# Mutating an antibody Fv against the Csac_0995 ACT domain

The target was the ACT domain of the UPF0735 protein Csac_0995 from Caldicellulosiruptor saccharolyticus.

Target sequence: TLALVLQDVPGILSKILNIISDTNANILTINQNIPLGGIATVTISIRTSDMTKSVKELIQEIERVDGVKKIEILGR

Starting Fv, numbered sequentially along each chain: VH: QVQLQQWGAGLLKPSETLSLTCAVYGVSLSKDFWYWIRQPPGKGLEWIGEIKVGVNAEYNPSLKSRVTISVDTSKNQFSLKLSSVTAADTAVYYCARSDNYRGGKAVFALDIWGQGTMVTVSS VL: DIQMTQSPSSLSASVGDRVTITCRASQSVFDDLNWYQQKPGKAPKLLIYAASSLQSGVPSRFSGSGSGTDFTLTISSLQPEDFATYYCQQDNKIPDTFGQGTKLEIK

This is the structural model for those sequences.
């Protein structure tokens, strides 16, 4: 499970989902809280068994997306 | 204060299995990424692999068929097993950590290292 | 695997000198580049992470720069305790890889 803290800007979640999709990860759930103070919290649960990249590499790609404030792995 | 303490047998015969353990103090194993690195005498550093609790371990392809990294969350320890050792596996082995949550940024630099364990594979 | 090539392999310098060590990656690693110091018989010590960020507790005379494939570690005024071997390391792609090291010796 990935926990993200995002700026509330258009298209940022879509960019993140494209990155995850490109790694062949299976997205299980997406939960987004209502933004507070221009910051949104998003939790994305993924199945990593078929990924073409490591979780470390995925995190590094997501973090490079403009507007990603925080990323954390919460475990399975 | 985070500290890593490692131990294991330092003298092995060819074909034996190297087994090292790293105990983690001052932080939960569940928080960070944990690593094994080795350094042959007088040579550079080689990344063996990494593990995060709840995520499959990743290994150097050059070693993948022989290496296993495991965690024991109840003891706050992680371990390395390297099977079928040869003289080429003689090295100092280090456990290490990356602190992945600096101001919300994911950082994978190795900021804490164990003291090192010299492993010698005899003939 | 991403190859990391350091330059020079060794150098001699005097206390007070400005020292520059370079690291070249065989492909872009963005800013996922770290610098370590290692003294004989000791584990490496992190100096710089993310190409240019100074690790807590590391003297400000150490600095890092660069992105992509070309990176530099600079020691602005060399101190006696800085004589050691220095390694760069990329953490952008598995396997993580280290440069071959640069040995800094007293002149």
């Amino acid at each position: 499970t990935l926990a993200l803290v995002l700026q509330d800007v258009p298209g940022i979640l879509s960019k993140i989902l494209n990155i995850i999709s490109d790694t062949n990860a299976n997205i299980l759930t997406i939960n987004q809280n209502i933004p507070l103070g221009g910051i949104a919290t998003v939790t994305i649960s993924i199945r990593t068994s078929d990924m073409t990249k490591s979780v470390k590499e995925l995190i590094q790609e997501i973090e490079r997306v403009d507007g990603v404030k925080k990323i954390e792995i919460l475990g399975r | 204060q985070v500290q890593l303490q490692q131990w294991g047998a330092g003298l092995l015969k060819p074909s034996e299995t190297l087994s090292l353990t790293c105990a983690v103090y001052g932080v939960s194993l569940s928080k960070d990424f944990w690593y094994w690195i080795r350094q042959p005498p007088g040579k550079g550093l080689e990344w063996i692999g990494e593990i995060k609790v709840g995520v499959n371990a990743e290994y150097n392809p050059s070693l993948k068929s022989r290496v296993t990294i495991s965690v024991d969350t109840s003891k706050n320890q992680f371990s390395l097993k390297l099977s079928s050792v040869t003289a080429a596996d003689t090295a100092v082995y280090y456990c290490a950590r990356s602190d992945n949550y600096r101001g919300g940024k994911a950082v994978f630099a190795l900021d804490i290292w164990g003291q090192g364990t010299m492993v010698t594979v005899s003939s | 695997d991403i190859q990391m090539t350091q330059s020079p392999s060794s150098l001699s310098a005097s206390v007070g000198d400005r020292v520059t060590i370079t690291c070249r990656a065989s492909q872009s690693v963005f800013d996922d580049l770290n610098w370590y110091q290692q003294k004989p018989g000791k584990a490496p010590k992190l100096l710089i992470y993310a190409a240019s960020s100074l690790q807590s507790g590391v003297p400000s005379r150490f600095s890092g720069s660069g992105s992509g494939t070309d990176f530099t570690l600079t020691i602005s005024s060399l101190q006696p305790e800085d004589f050691a071997t220095y390694y760069c390391q990329q953490d952008n792609k598995i396997p993580d890889t280290f440069g071959q090291g640069t040995k800094l010796e007293i002149k």

All structures and binding effects here, however plausible, were computed rather than measured.

## Trial 1

Predicted engagement of the target waned with heavy-chain Phe108 to Tyr. In CDR-H3, the phenylalanine had rested against target Lys56, Ile59 and Gln60. An added hydroxyl may have suited that helical patch poorly, but the variant could not be placed reliably. The starting sequence remained the working design.

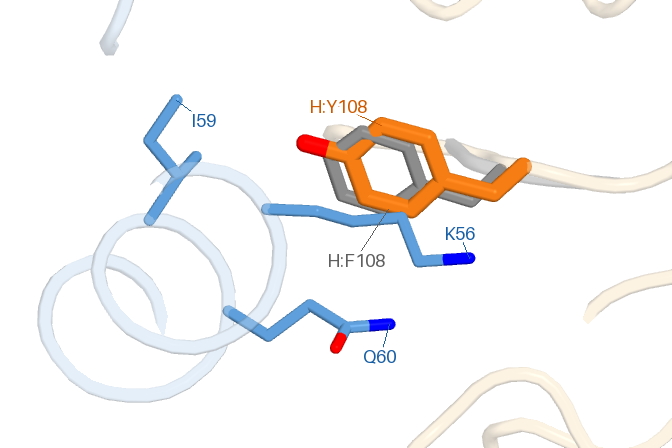
Heavy-chain Phe108 to Tyr, with the old side chain gray, the new one orange, and target Lys56, Ile59 and Gln60 blue. Only one of the repeated predictions is pictured each time, with dashes for its possible hydrogen bonds; the text goes by what most predictions agree on, which may be fewer bonds.

## Trial 2

Heavy-chain Val53 to Tyr and Gly54 to Lys, with light-chain Phe30 to Asp and Asp91 to Trp: a large predicted impairment. Light-chain Phe30 had lain against target Arg64, and light-chain Asp91 had hydrogen-bonded to target Gln60, while the CDR-H2 pair had made little contact. Losing those light-chain interactions was a plausible cause, though no dependable structure emerged to show it.

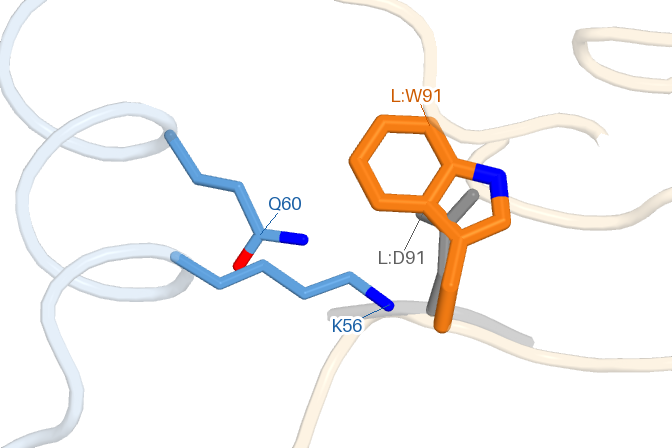
Light-chain Asp91 to Trp beside target Lys56 and Gln60.

## Trial 3

With heavy-chain Ala106 to Tyr, computed binding worsened. This CDR-H3 alanine had hydrogen-bonded to target Glu63 through its backbone. The variant's placement was uncertain, but a bulky ring may have disturbed the loop's close approach.

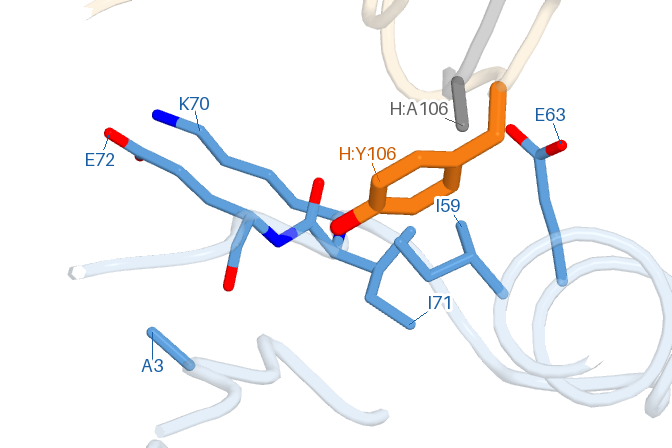
Heavy-chain Ala106 to Tyr, overlaid on the earlier design's pose, near target Ile59, Glu63 and Ile71.

## Trial 4

With heavy-chain Asp32 to Tyr and Asn100 to Ser, plus light-chain Asp32 to Tyr and Asn92 to His, modelled engagement intensified. In CDR-L1, light-chain Asp32 had formed a salt bridge with target Arg64. The tyrosine instead packed against target Gln60 and Arg64, hydrogen-bonding to the Gln60 backbone and to Glu63. Light-chain His92 hydrogen-bonded to target Gln60, which the asparagine had only grazed. Neither heavy-chain position made steady contact before or after.

Elsewhere, heavy-chain Tyr35 and Ala106 gained hydrogen bonds to target Lys56 and Gln60 respectively, while light-chain Ile94 lost its backbone bond to target Glu57. A ring offering both packing and hydrogen bonding seemed well suited to the helix, but this trial isolated no mutation. All four entered the working design.

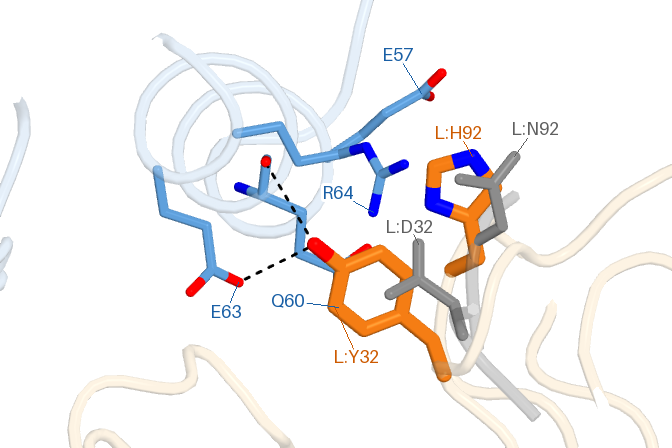
Light-chain Asp32 to Tyr and Asn92 to His, with target Glu57, Gln60, Glu63 and Arg64.

## Trial 5

Heavy-chain Ala106 to Ile with light-chain Tyr32 to Asp: a predicted impairment. The isoleucine reached target Ile59 and Ile71 and kept the backbone bond to Glu63, but lost the one to Gln60. The aspartate restored the salt bridge to target Arg64 at the expense of the tyrosine's broader contacts. Light-chain His92 also lost its bond to target Gln60, suggesting that the new hydrophobic packing could not repay a looser hold on that residue.

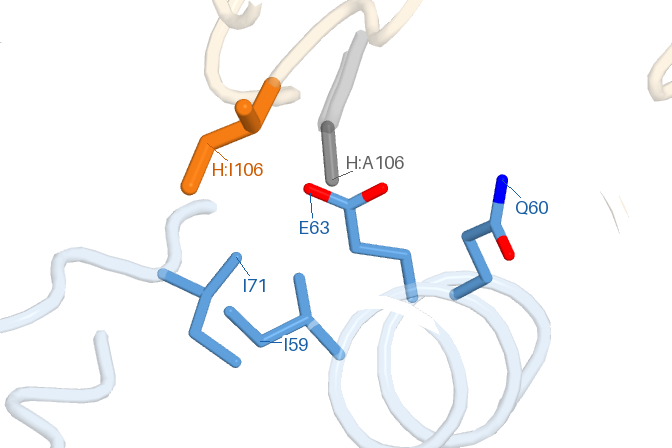
Heavy-chain Ala106 to Ile among target Ile59, Gln60, Glu63 and Ile71.

## Trial 6

For light-chain Ile94 to Val, the computed binding verdict was an improvement. The CDR-L3 isoleucine had packed against target Ser54, which the shorter valine merely brushed. The contacts did not explain the gain. Valine was carried forward.

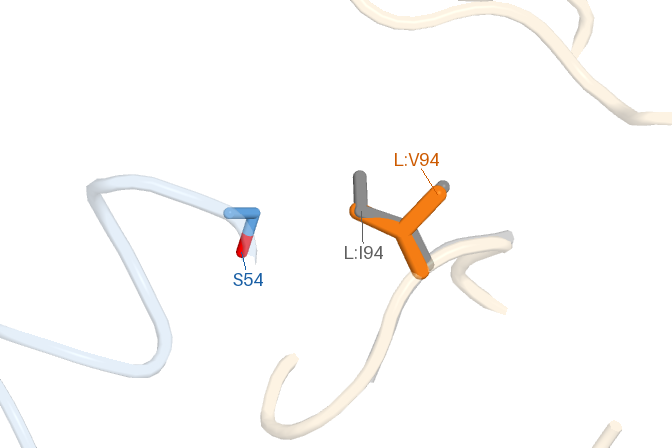
Light-chain Ile94 to Val next to target Ser54.

## Trial 7

With heavy-chain Phe33 to Trp and Phe108 to Thr, expected engagement waned. Both positions still touched target Lys56, but the first, in CDR-H1, lost target Ile73 and the second lost target Gln60. Hydrogen bonds to Gln60 from heavy-chain Ala106 and the light-chain Asp91 side chain also disappeared, as did a salt bridge between heavy-chain Lys105 and target Glu63. Enlarging one ring while removing the other probably unsettled the fit.

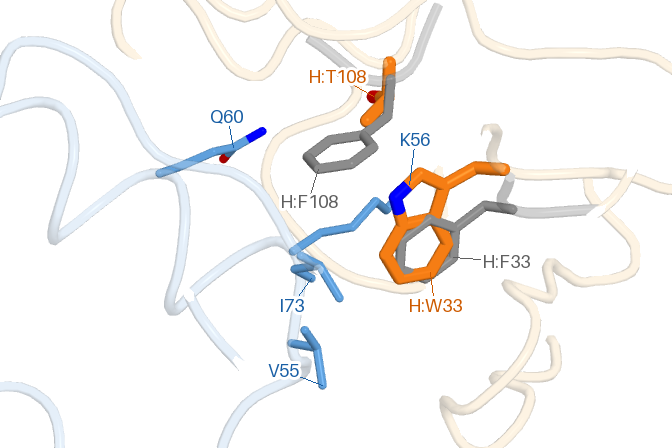
Heavy-chain Phe33 to Trp and Phe108 to Thr, with target Val55, Lys56, Gln60 and Ile73.

## Trial 8

Heavy-chain Tyr101 to Gln, Lys105 to Asn and Ala106 to His, with light-chain Lys93 to Tyr: a large modelled impairment. Heavy-chain position 105 and light-chain position 93 kept touching target Glu63 and Glu57 respectively, but lost their salt bridges. Heavy-chain position 101 stayed marginal. The histidine packed against target Ile59, Glu63 and Ile71 and added hydrogen bonds, while light-chain Asp91 lost its backbone bond to target Gln60. Lost charge pairing or the cost of burying histidine may have outweighed the added contacts.

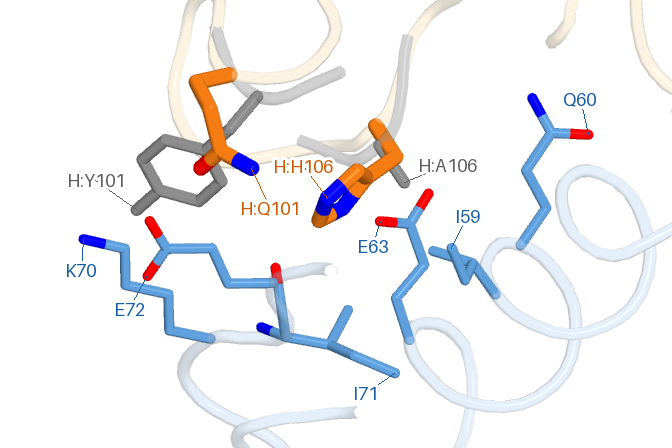
Heavy-chain Ala106 to His and Tyr101 to Gln near target Ile59, Glu63, Ile71 and Glu72.

## Trial 9

With heavy-chain Lys31 to Gly and Lys52 to Leu, predicted binding improved. In CDR-H2, leucine kept the lysine's contact with target Ile73, plausibly offering a better match for that nonpolar side chain. In CDR-H1, glycine skimmed target Ile73 and Gly75, where lysine had made no lasting contact. Heavy-chain Phe33 and Phe108 also gained packing against target Val55 and Ile59 respectively. Both mutations joined the working design, their separate contributions unknown.

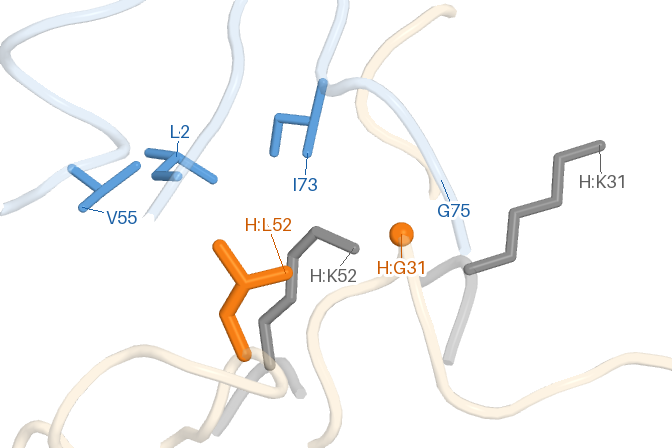
Heavy-chain Lys52 to Leu and Lys31 to Gly, with target Leu2, Val55, Ile73 and Gly75.

## Trial 10

Modelled engagement by the light-chain Phe30 to Tyr variant persisted essentially unchanged. Either ring lay against target Arg64, so the hydroxyl apparently added little. The working design kept phenylalanine.

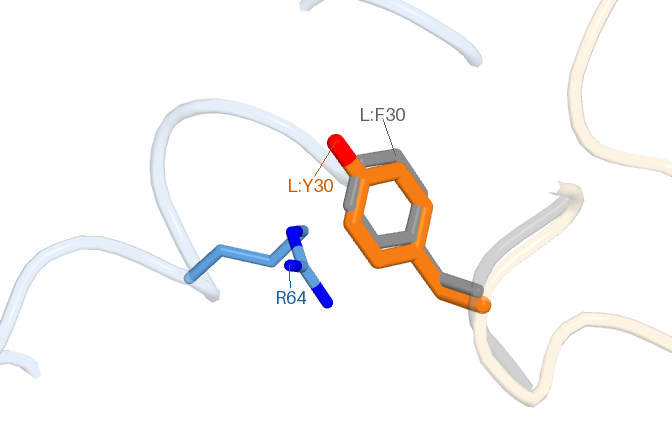
Light-chain Phe30 to Tyr beside target Arg64.

## Trial 11

Heavy-chain Gly104 to Arg: a predicted wash. The CDR-H3 glycine had grazed target Glu63, and arginine made only glancing contact with target Glu63 and Lys69. A salt bridge appeared between heavy-chain Asp99 and target Arg76 without evident benefit, and the mutation was not kept.

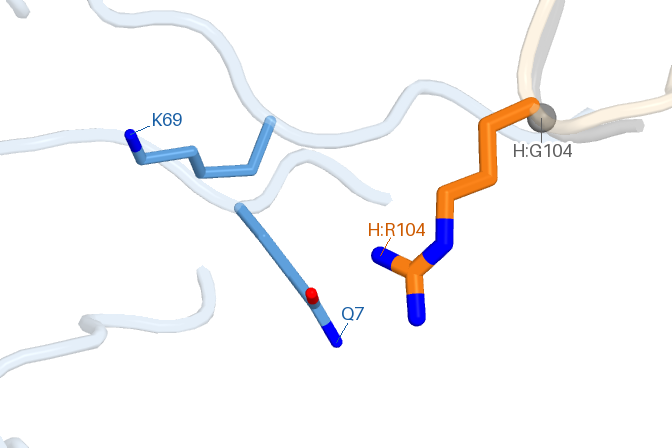
Heavy-chain Gly104 to Arg with target Gln7 and Lys69.

## Trial 12

For heavy-chain Lys105 to Asn, computed binding held about steady. The salt bridge to target Glu63 gave way to a faint touch, while heavy-chain Ser30 gained contact with target Gly75. The bridge seemed dispensable, suggesting that this mutation alone did not account for trial 8. Lysine stayed.

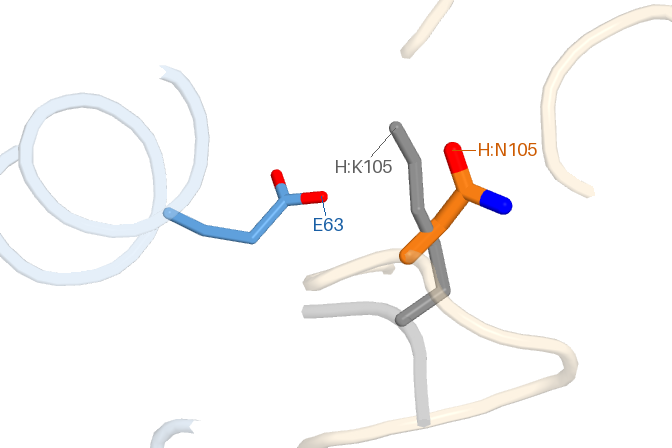
Heavy-chain Lys105 to Asn beside target Glu63.

## Trial 13

With light-chain Val29 to Ile and Phe30 to Tyr, expected engagement remained much the same. Neither residue at position 29 steadily touched the target, and the ring at 30 still met target Arg64. The bridge from heavy-chain Asp99 to target Arg76 appeared here too, again without clear advantage. Neither mutation was retained.

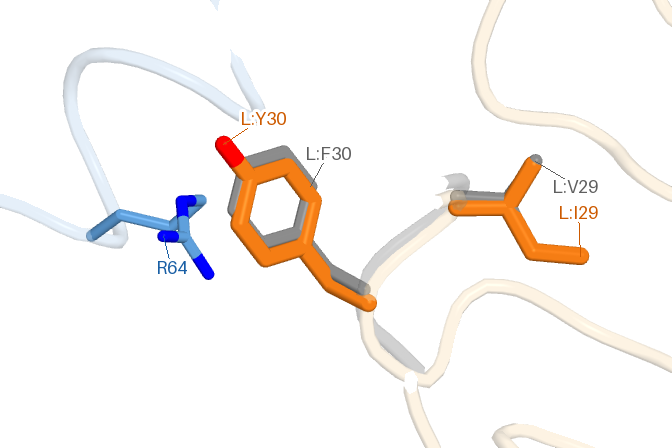
Light-chain Phe30 to Tyr and Val29 to Ile, with target Arg64.

## Trial 14

Heavy-chain Lys105 to Gln: a probable wash, as modelled. Glutamine scarcely reached target Glu63, the lysine's salt-bridge partner, and heavy-chain Ala106 lost its backbone bond to target Gln60 and its packing against Glu63. The positive charge again looked optional. The working design was unchanged.

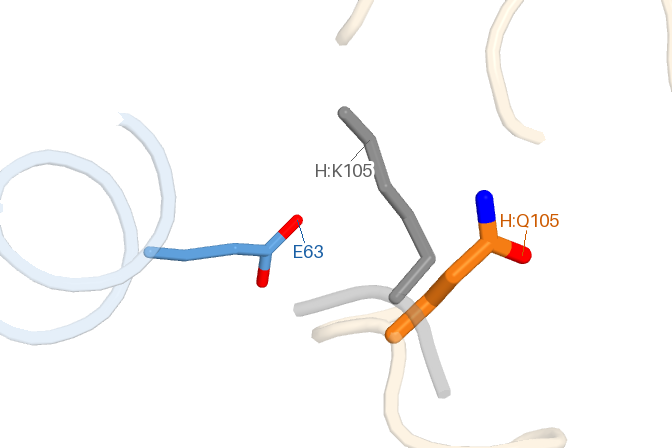
Heavy-chain Lys105 to Gln beside target Glu63.

## Trial 15

With heavy-chain Glu50 to Tyr and Ala106 to His, plus light-chain Phe30 to Glu and His92 to Tyr, predicted binding worsened sharply. Replacing the CDR-H2 glutamate removed its salt bridge to target Lys56, which also lost its contacts with heavy-chain Phe33 and Tyr35. Heavy-chain His106 reached target Ile59, Ile71 and Ile73 but gave up Gln60. Light-chain Glu30 traded ring packing for a salt bridge with target Arg64, and light-chain Tyr92 lacked the histidine's hydrogen bond to target Gln60. Disruption around target Lys56 and Gln60 was a likely cause, though no single mutation could be blamed.

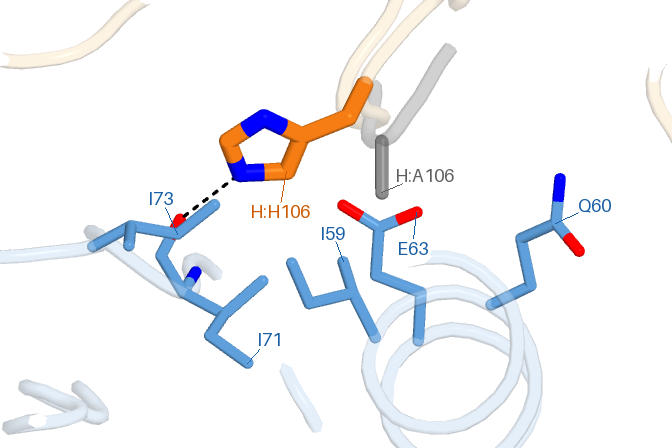
Heavy-chain Ala106 to His among target Ile59, Gln60, Glu63, Ile71 and Ile73.

## The resulting design

The best design was the working design from trial 9. It carried heavy-chain Lys31 to Gly, Asp32 to Tyr, Lys52 to Leu and Asn100 to Ser, with light-chain Asp32 to Tyr, Asn92 to His and Ile94 to Val. Its predicted binding was far better than the starting design's, and its interface was modelled with moderate confidence.

Final sequence: VH: QVQLQQWGAGLLKPSETLSLTCAVYGVSLSGYFWYWIRQPPGKGLEWIGEILVGVNAEYNPSLKSRVTISVDTSKNQFSLKLSSVTAADTAVYYCARSDSYRGGKAVFALDIWGQGTMVTVSS VL: DIQMTQSPSSLSASVGDRVTITCRASQSVFDYLNWYQQKPGKAPKLLIYAASSLQSGVPSRFSGSGSGTDFTLTISSLQPEDFATYYCQQDHKVPDTFGQGTKLEIK

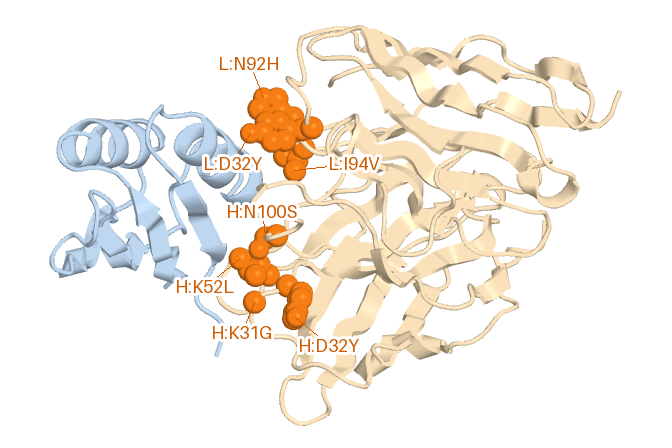
The whole final complex, with the target pale blue, the binder pale orange and side chains differing from the start as orange spheres.

## What the predictions favored

The predictions favored a close hold on the target helix bearing Lys56, Gln60, Glu63 and Arg64. Target Lys56 was met by acidic heavy-chain Glu50 and light-chain Asp96, the hydroxyl of heavy-chain Tyr35, and the rings of heavy-chain Phe33 and Phe108. Target Gln60 took hydrogen bonds from light-chain Tyr32, Asp91 and His92. Aromatic rings lay against target Arg64: tyrosine at light-chain 32, and either phenylalanine or tyrosine at light-chain 30.

They also favored a small alanine at heavy-chain 106, valine over isoleucine at light-chain 94 and, as a pair, heavy-chain Gly31 and nonpolar Leu52 near target Ile73. Heavy-chain positions 104 and 105 tolerated the substitutions tried without benefit.

The clearest things to avoid were tyrosines at heavy-chain 106 or 108. Evidence from combined mutations also argued against other large residues at heavy-chain 106, resizing the rings around target Lys56, and removing the polar partners of target Lys56 or Gln60, even in exchange for new contacts elsewhere.